Mutations in a nanobody directed at a VRR-NUC domain-containing protein

Target, a VRR-NUC domain-containing protein from Cytophagales: MKATLLLENKWNELKRQQRPTIPSHAIPRTKFSDCTANGLGKCLKTFSIVEQFQCERISTEGRVIDSRKTVQDCLGHRKVIGSIKRIPTSGMKGSADYSLTINGRSIKVEIKIGKDRQSQAQKEYQRQVEAAGGIYLIISSFQQFYDWYQQQKGVLA

Starting nanobody, numbered sequentially along the chain: QVQLVESGGGSVQAGGSLRLSCAASGSIPSPLGMGWYRQAPGKQRELVAAIFYKGKINYADFVKGRFTISRDNAKNTVYLQMNSLKPEDTAVYYCKADGLLEDDPGDFYDYWGQGTQVTVSS

A model of the two together, with the target as the first chain:
């Protein structure tokens, strides 16, 4: 079974488990695509929740997170939920796209779609990660990460 | 509106202890994960500890048994007990929560607290 489809099945089952009073047909089914960097990043983050490991997007610039959303309650009333926050920078030049912690091991993941290639700063960052004993991955699909992850379960345990 | 409020930071001598708390205020969907991160000036933000919805815990390697994360699910509150503190633990400590949006079941959220300063003097 394709890794993105496995992720869909696991995530949609988790959604049902978190909402036991809502009929299953009333819970929208989430689909995943890894054709873009943002889509692959969503796959990775979602998988981290399902598998219960830390995953954080690395930012080299401060950013504003606007998580506000207009929602309807069960009576149809609209309200705004969420907040606006400025998050300080969490990365350095050339850093990977994501930082993971699996069984105490640090893993840095760089997403490269199409002809995208490592910059010199990214290559130096990779050398620093590996010299410190960390794991550095370059992926262009969720299947690549999934296969690596399954292989590592016996080693990282 | 949802806010994560950290407390328990402050100044302490090397070898001392602090206990951080992070409480969600307002209506927060049941978090699937909560945790602590830290960032010293000029450094990358890094994981300290995280706890997930089925109780799995992740610690960063540098913790080496000195810190313990725990969670009170009834109060959507996470704690970090920090023992044997060292000057290199000096940083701003941030709380993070991940969860599902209640009225958009296809999406999830992550919220960050404002941070609490921890200063460990030698």
């Amino acid at each position: 079974m394709k890794a993105t489809l496995l992720l869909e099945n696991k995530w949609n089952e988790l959604k049902r488990q978190q909402r036991p009073t809502i009929p299953s047909h009333a819970i929208p089914r989430t689909k995943f695509s890894d054709c873009t960097a943002n889509g692959l990043g969503k796959c990775l983050k979602t998988f981290s929740i399902v598998e219960q490991f830390q995953c954080e997007r690395i930012s080299t610039e401060g950013r504003v997170i606007d998580s506000r959303k207009t929602v309807q309650d069960c009576l149809g009333h609209r309200k705004v939920i969420g907040s606006i926050k400025r998050i300080p920078t969490s990365g350095m030049k050339g850093s990977a796209d994501y930082s993971l912690t699996i069984n105490g091991r640090s893993i840095k993941v760089e997403i490269k779609i199409g002809k995208d290639r490592q910059s010199q700063a990214q290559k130096e960052y990779q050398r620093q990660v590996e010299a410190a004993g960390g794991i550095y991955l370059i992926i262009s699909s969720f299947q690549q990460f999934y296969d690596w992850y399954q292989q590592q379960k016996g080693v990282l345990a | 509106q949802v806010q994560l409020v950290e407390s328990g930071g402050g100044s302490v001598q090397a070898g001392g202890s602090l206990r951080l708390s992070c409480a969600a205020s307002g209506s927060i969907p049941s978090p699937l994960g909560m945790g602590w991160y830290r960032q010293a000036p000029g450094k990358q933000r890094e994981l300290v500890a995280a706890i997930f919805y089925k109780g799995k815990i992740n610690y960063a390697d540098f913790v080496k048994g000195r810190f313990t994360i725990s969670r009170d699910n009834a109060k959507n509150t996470v704690y970090l007990q920090m023992n044997s503190l060292k000057p290199e633990d000096t940083a701003v400590y941030y709380c993070k929560a991940d969860g599902l949006l209640e009225d958009d079941p296809g999406d999830f959220y992550d919220y960050w607290g404002q941070g609490t300063q921890v200063t460990v003097s030698s």

All structures and effects on binding were computed, and none was measured experimentally.

1. Here F52L+K54T+K96E+G106Y sharply lowered predicted binding. In the binder's CDR2, Phe52 had packed against target Gln52 and Phe53, and Lys54 had made a backbone hydrogen bond to Gln52. In CDR3, Lys96 had sat near the like-charged target Lys45, and Gly106 had only grazed the surface. No reliable complex was obtained, so any relief of charge repulsion could not be assessed.

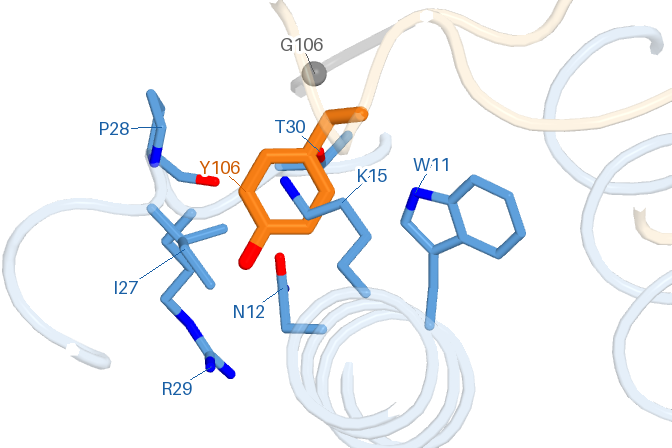
G106Y overlaid on the earlier pose near target Lys15, Pro28 and Thr30, with the old residue gray, the new one orange and target residues blue. In every panel, a dashed line is a polar contact in that particular model; some don't hold up in repeat predictions, and the text doesn't count them.

2. Y111I, compared with the incumbent, produced equivalent predicted binding. Tyr111 in CDR3 had rested on target Gly82, whereas isoleucine found no lasting contact, suggesting that the ring contributed little. The starting design was retained.

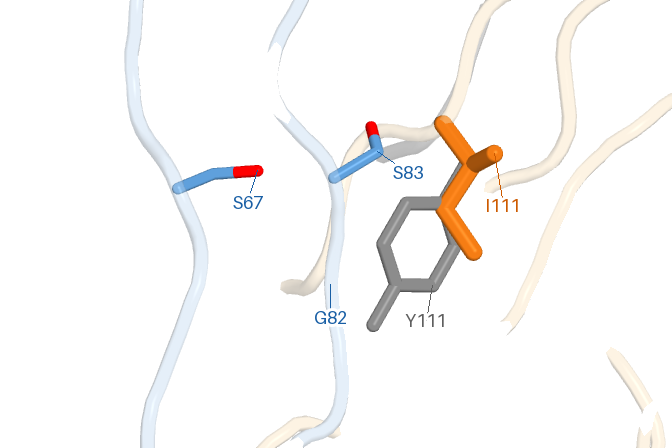
Y111I with target Ser67, Gly82 and Ser83.

3. In the presence of K56L, modelled binding appeared greatly diminished. Lys56 in CDR2 had packed against target Gln52, and the leucine variant had no dependable placement. This polar patch may favor a long, charged side chain over a branched hydrocarbon.

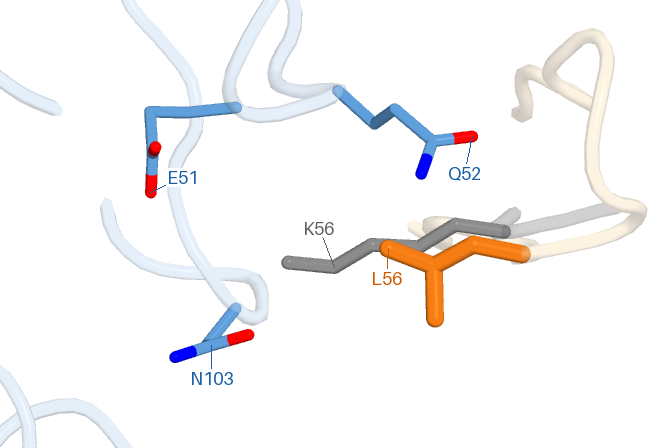
K56L with target Glu51, Gln52 and Asn103.

4. L100Y lowered predicted binding. Leu100 in CDR3 had lain against target Trp11, Lys15 and Arg19. Tyrosine kept Trp11 and hydrogen-bonded to target Gln18, but the binder shifted. Despite new hydrogen bonds elsewhere, its Leu32 left Trp11 and Gln18, and its Tyr37 lost a bond to target Gln54. The larger ring may have been accommodated at their expense.

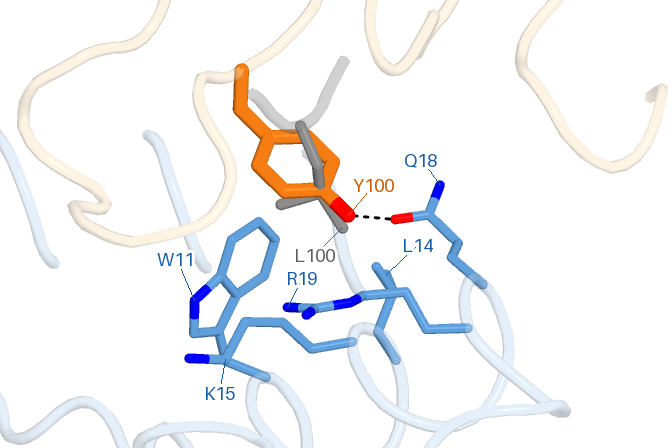
L100Y with target Trp11, Lys15, Gln18 and Arg19.

5. Relative to the incumbent, Y53F+K56V+L100I+Y111G produced much looser predicted binding, with no credible pose. The mutations altered the binder's contacts with target Leu14 and Gln52 (Tyr53), Gln52 (Lys56), the Trp11 region (Leu100) and Gly82 (Tyr111). Loss of Lys56 was a plausible contributor given step 3, but was not isolated.

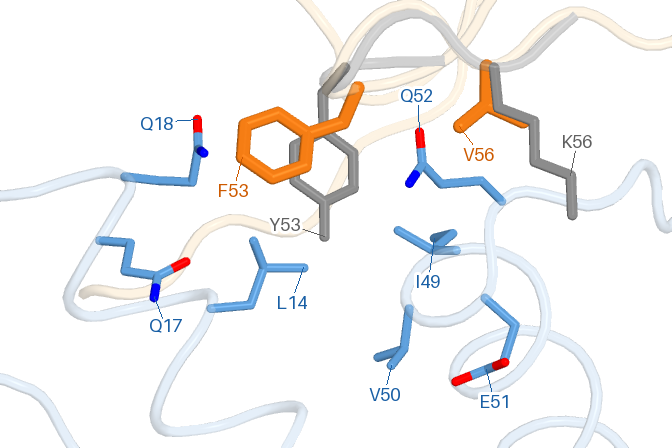
Y53F and K56V overlaid on the earlier pose near target Leu14, Glu51 and Gln52.

6. With F108W, modelled binding appeared enhanced, and this variant became the incumbent. Phe108 in CDR3 had packed against the helical target residues Trp11, Lys45 and Ile49. In the shifted pose, tryptophan retained only Lys45, while binder Leu101 replaced Leu100 against Trp11. The broader indole may have covered the lysine's hydrocarbon stem better, although the contacts alone did not explain the gain.

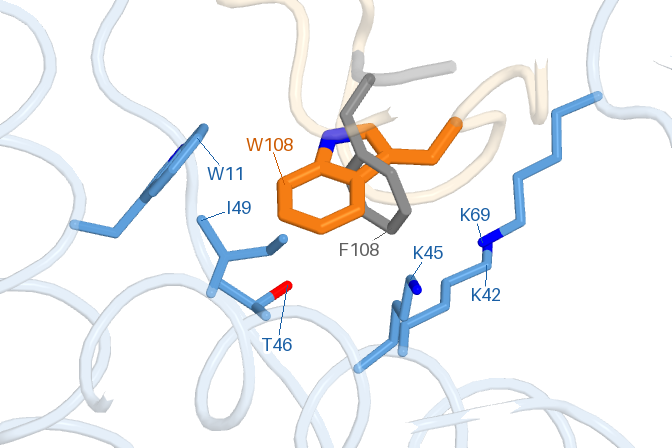
F108W with target Trp11, Lys45, Thr46 and Ile49.

7. Here D110S greatly lowered predicted binding. Asp110 in CDR3 had only brushed target Lys45, and serine made no persistent contact. The binder moved, losing the bond from its Tyr37 to target Gln54. The aspartate may have supported this pose electrostatically, but so light a contact hardly accounted for the size of the loss.

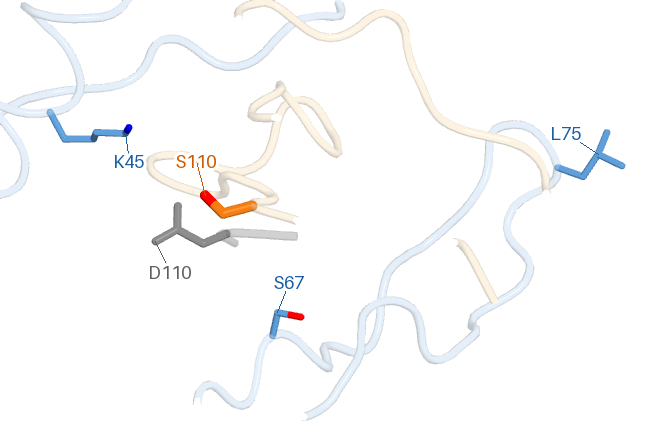
D110S with target Lys45, Ser67 and Leu75.

8. D98Q produced looser predicted binding than the incumbent. Asp98 in CDR3 had formed a salt bridge with target Lys45 and packed against Ile49, and neutral glutamine kept only the latter contact. The pose shifted, and binder Leu32 lost target Trp11 and Leu14. The charge pair probably helped to position this design.

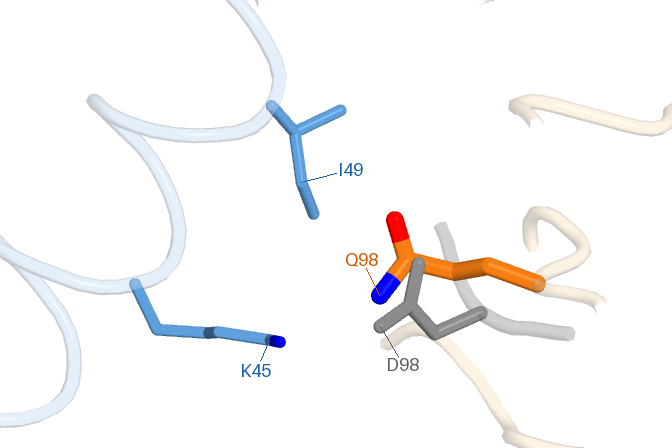
D98Q with target Lys45 and Ile49.

9. In the presence of G55L+E102Y+G106S+Y109F, modelled binding appeared much diminished, and no reliable complex emerged. Of these binder residues, only Gly106 had made a definite contact, a backbone hydrogen bond to target Lys42. Replacing two glycines may have disturbed the shapes of CDR2 and CDR3.

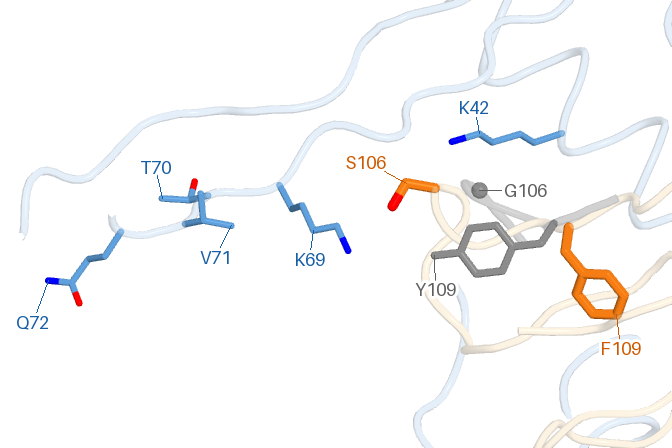
Y109F and G106S with target Lys42, Lys69 and Val71.

10. K56Y sharply lowered predicted binding. In the incumbent, Lys56 had both packed against target Gln52 and hydrogen-bonded to it through the backbone, whereas the variant could not be placed with confidence. A polar aromatic thus served no better than leucine, consistent with a need for lysine's charge or flexibility.

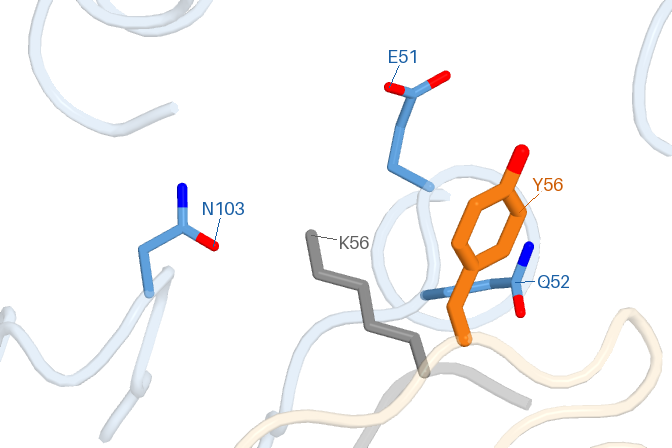
K56Y with target Glu51, Gln52 and Asn103.

11. P29F+D98Q+P105L+D110S produced tighter predicted binding than the incumbent and replaced it. In CDR3, Pro105 had packed against target Thr30, whereas Leu105 reached Arg19 and Ile22. Gln98 again lacked the salt bridge, and neither Ser110 nor CDR1 Phe29 held a contact. In the shifted pose, binder Lys96 left target Lys45 and paired with Glu56, while binder Leu100 gained Trp11 and Gln18. The new packing and charge pair may explain why two individually unfavorable mutations, D98Q and D110S, were tolerated, but no single mutation could be credited.

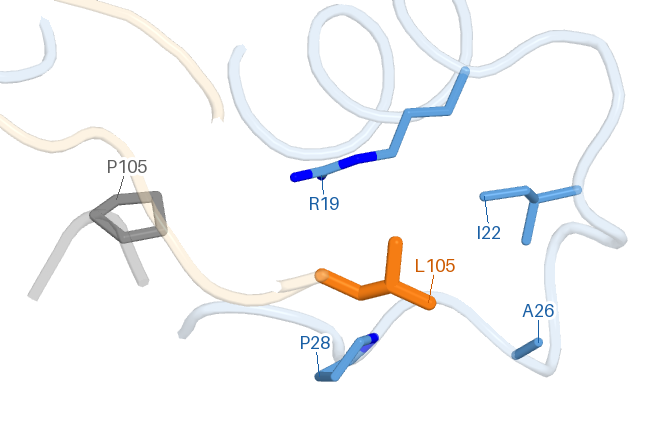
P105L with target Arg19, Ile22 and Pro28, the old binder overlaid on the new pose.

12. With G55P, modelled binding appeared greatly diminished, leaving no trustworthy pose. Gly55 in CDR2 had scarcely touched target Gln52, so the cause was probably conformational. Proline restricts the backbone and could have displaced the neighboring binder residues Lys54 and Lys56.

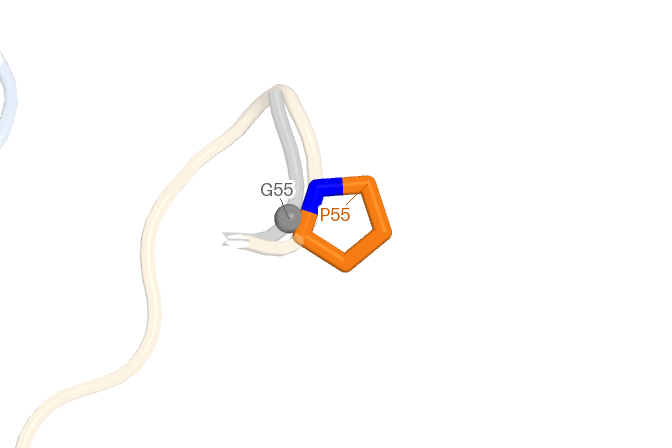
G55P overlaid on the earlier pose, with no target residue close enough to be drawn.

13. Here L32T+F52I+Q98M+L100F lowered predicted binding severely, and no dependable complex was found. Binder Leu32 (CDR1), Gln98 and Leu100 had together covered target Trp11, Gln18, Arg19 and Ile49, while Phe52 had met target Gln52 and Phe53. Reshaping both patches at once probably spoiled the fit.

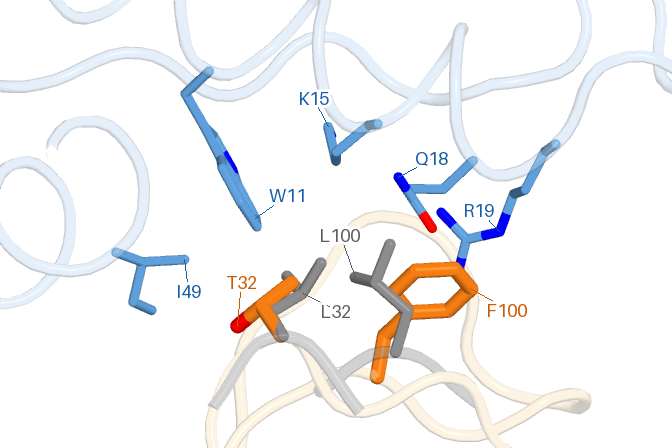
L100F and L32T overlaid on the earlier pose near target Trp11, Gln18, Arg19 and Ile49.

14. Compared with the incumbent, F52S+Y53S+G106V+W108M produced far looser predicted binding, without a credible pose. Besides replacing Gly106, it removed three binder aromatics. Phe52 and Tyr53 had flanked target Gln52, and Trp108 had, in this incumbent, packed against target Trp11, Lys45 and Ile49 and hydrogen-bonded to Thr46. The smaller replacements probably could not cover these surfaces.

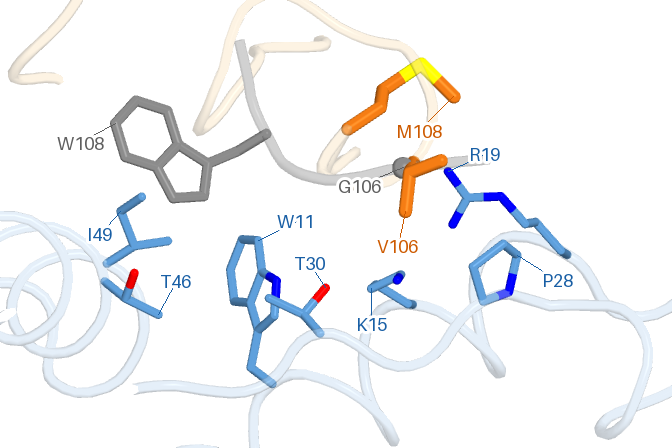
W108M and G106V with target Trp11, Lys15, Thr46 and Ile49.

15. In the presence of F52Y+Y53R+K56A+D107G, modelled binding appeared much diminished, and the placement was unreliable. Binder Asp107 had formed salt bridges with target Lys15 and Lys42 and hydrogen bonds with Trp11 and Thr30, while Lys56 had bonded to target Asn103. Both polar side chains were removed and both CDR2 aromatics altered, so several causes were plausible.

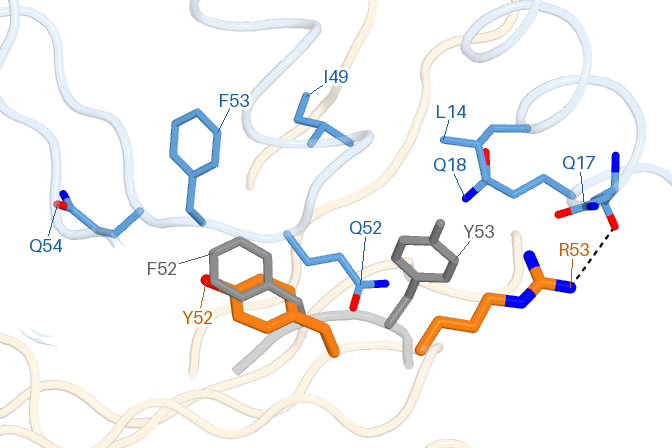
Y53R and F52Y with target Leu14, Gln52, Phe53 and Gln54.

16. P31I kept predicted binding steady, and the incumbent was retained. Neither residue at this CDR1 position engaged the target consistently. Binder Arg45 gained a salt bridge with target Glu56 and Phe29 met target Arg19, while binder Asp107 lost several polar contacts, changes that may have offset one another.

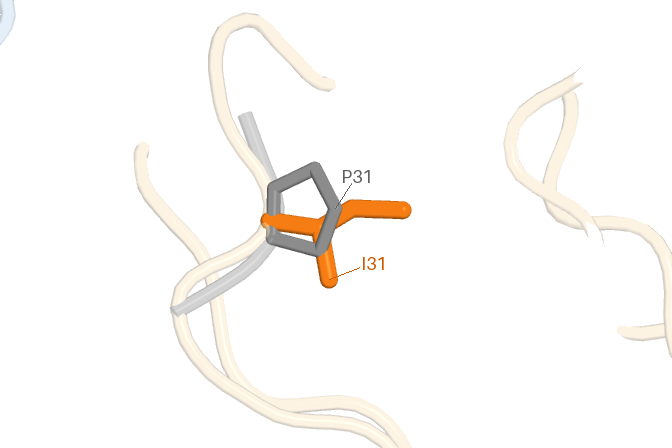
P31I, the old binder overlaid on the new pose, with no target residue close enough to be drawn.

17. S30T+F52Y+G106D+W108F produced looser predicted binding than the incumbent. Binder Thr30 only grazed target Gln18. Tyr52 added hydrogen bonds to the backbone of target Phe53 and Gln54, and Asp106 bonded through its backbone to target Thr30. However, binder Asn58 lost its bond to Gln54, and Asp107 lost its bonds to target Lys15 and Thr30. Phe108 kept the packing but could not hydrogen-bond to target Thr46. The new bonds apparently displaced existing ones.

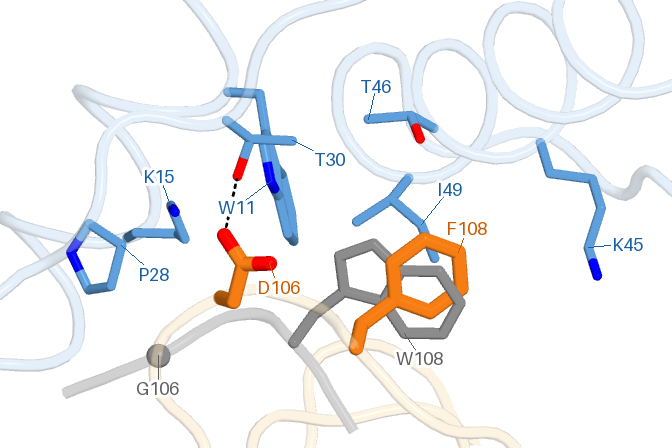
W108F and G106D with target Trp11, Lys15, Thr30 and Thr46.

The best predicted binder, from step 11, carried P29F+D98Q+P105L+F108W+D110S and had a confidently modelled interface. Its sequence was: QVQLVESGGGSVQAGGSLRLSCAASGSIFSPLGMGWYRQAPGKQRELVAAIFYKGKINYADFVKGRFTISRDNAKNTVYLQMNSLKPEDTAVYYCKAQGLLEDDLGDWYSYWGQGTQVTVSS

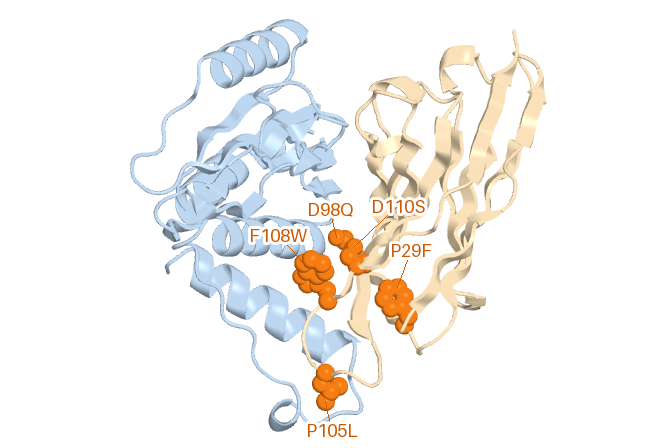
The final complex, with the target pale blue, the binder pale orange and side chains differing from the start as orange spheres.

Overall, the predictions favored hydrophobic cover of the target's helical surface around Trp11 and Ile49, with leucines at binder positions 32 and 100 and tryptophan rather than phenylalanine at 108. Leu105 extended this cover to target Arg19 and Ile22, although its benefit was not isolated. Complementary charges came from binder Asp107 against target Lys15 and Lys42, and binder Lys96 against target Glu56. Around target Gln52 to Gln54, the favored binder kept aromatics at 52 and 53, lysines at 54 and 56, glycine at 55, and hydrogen bonds from Tyr37 and Asn58. Binder positions 31 and 111 tolerated isoleucine. The predictions disfavored replacing Lys56, placing proline at 55 or tyrosine at 100, and removing the charge of Asp98 or Asp110 without accompanying mutations.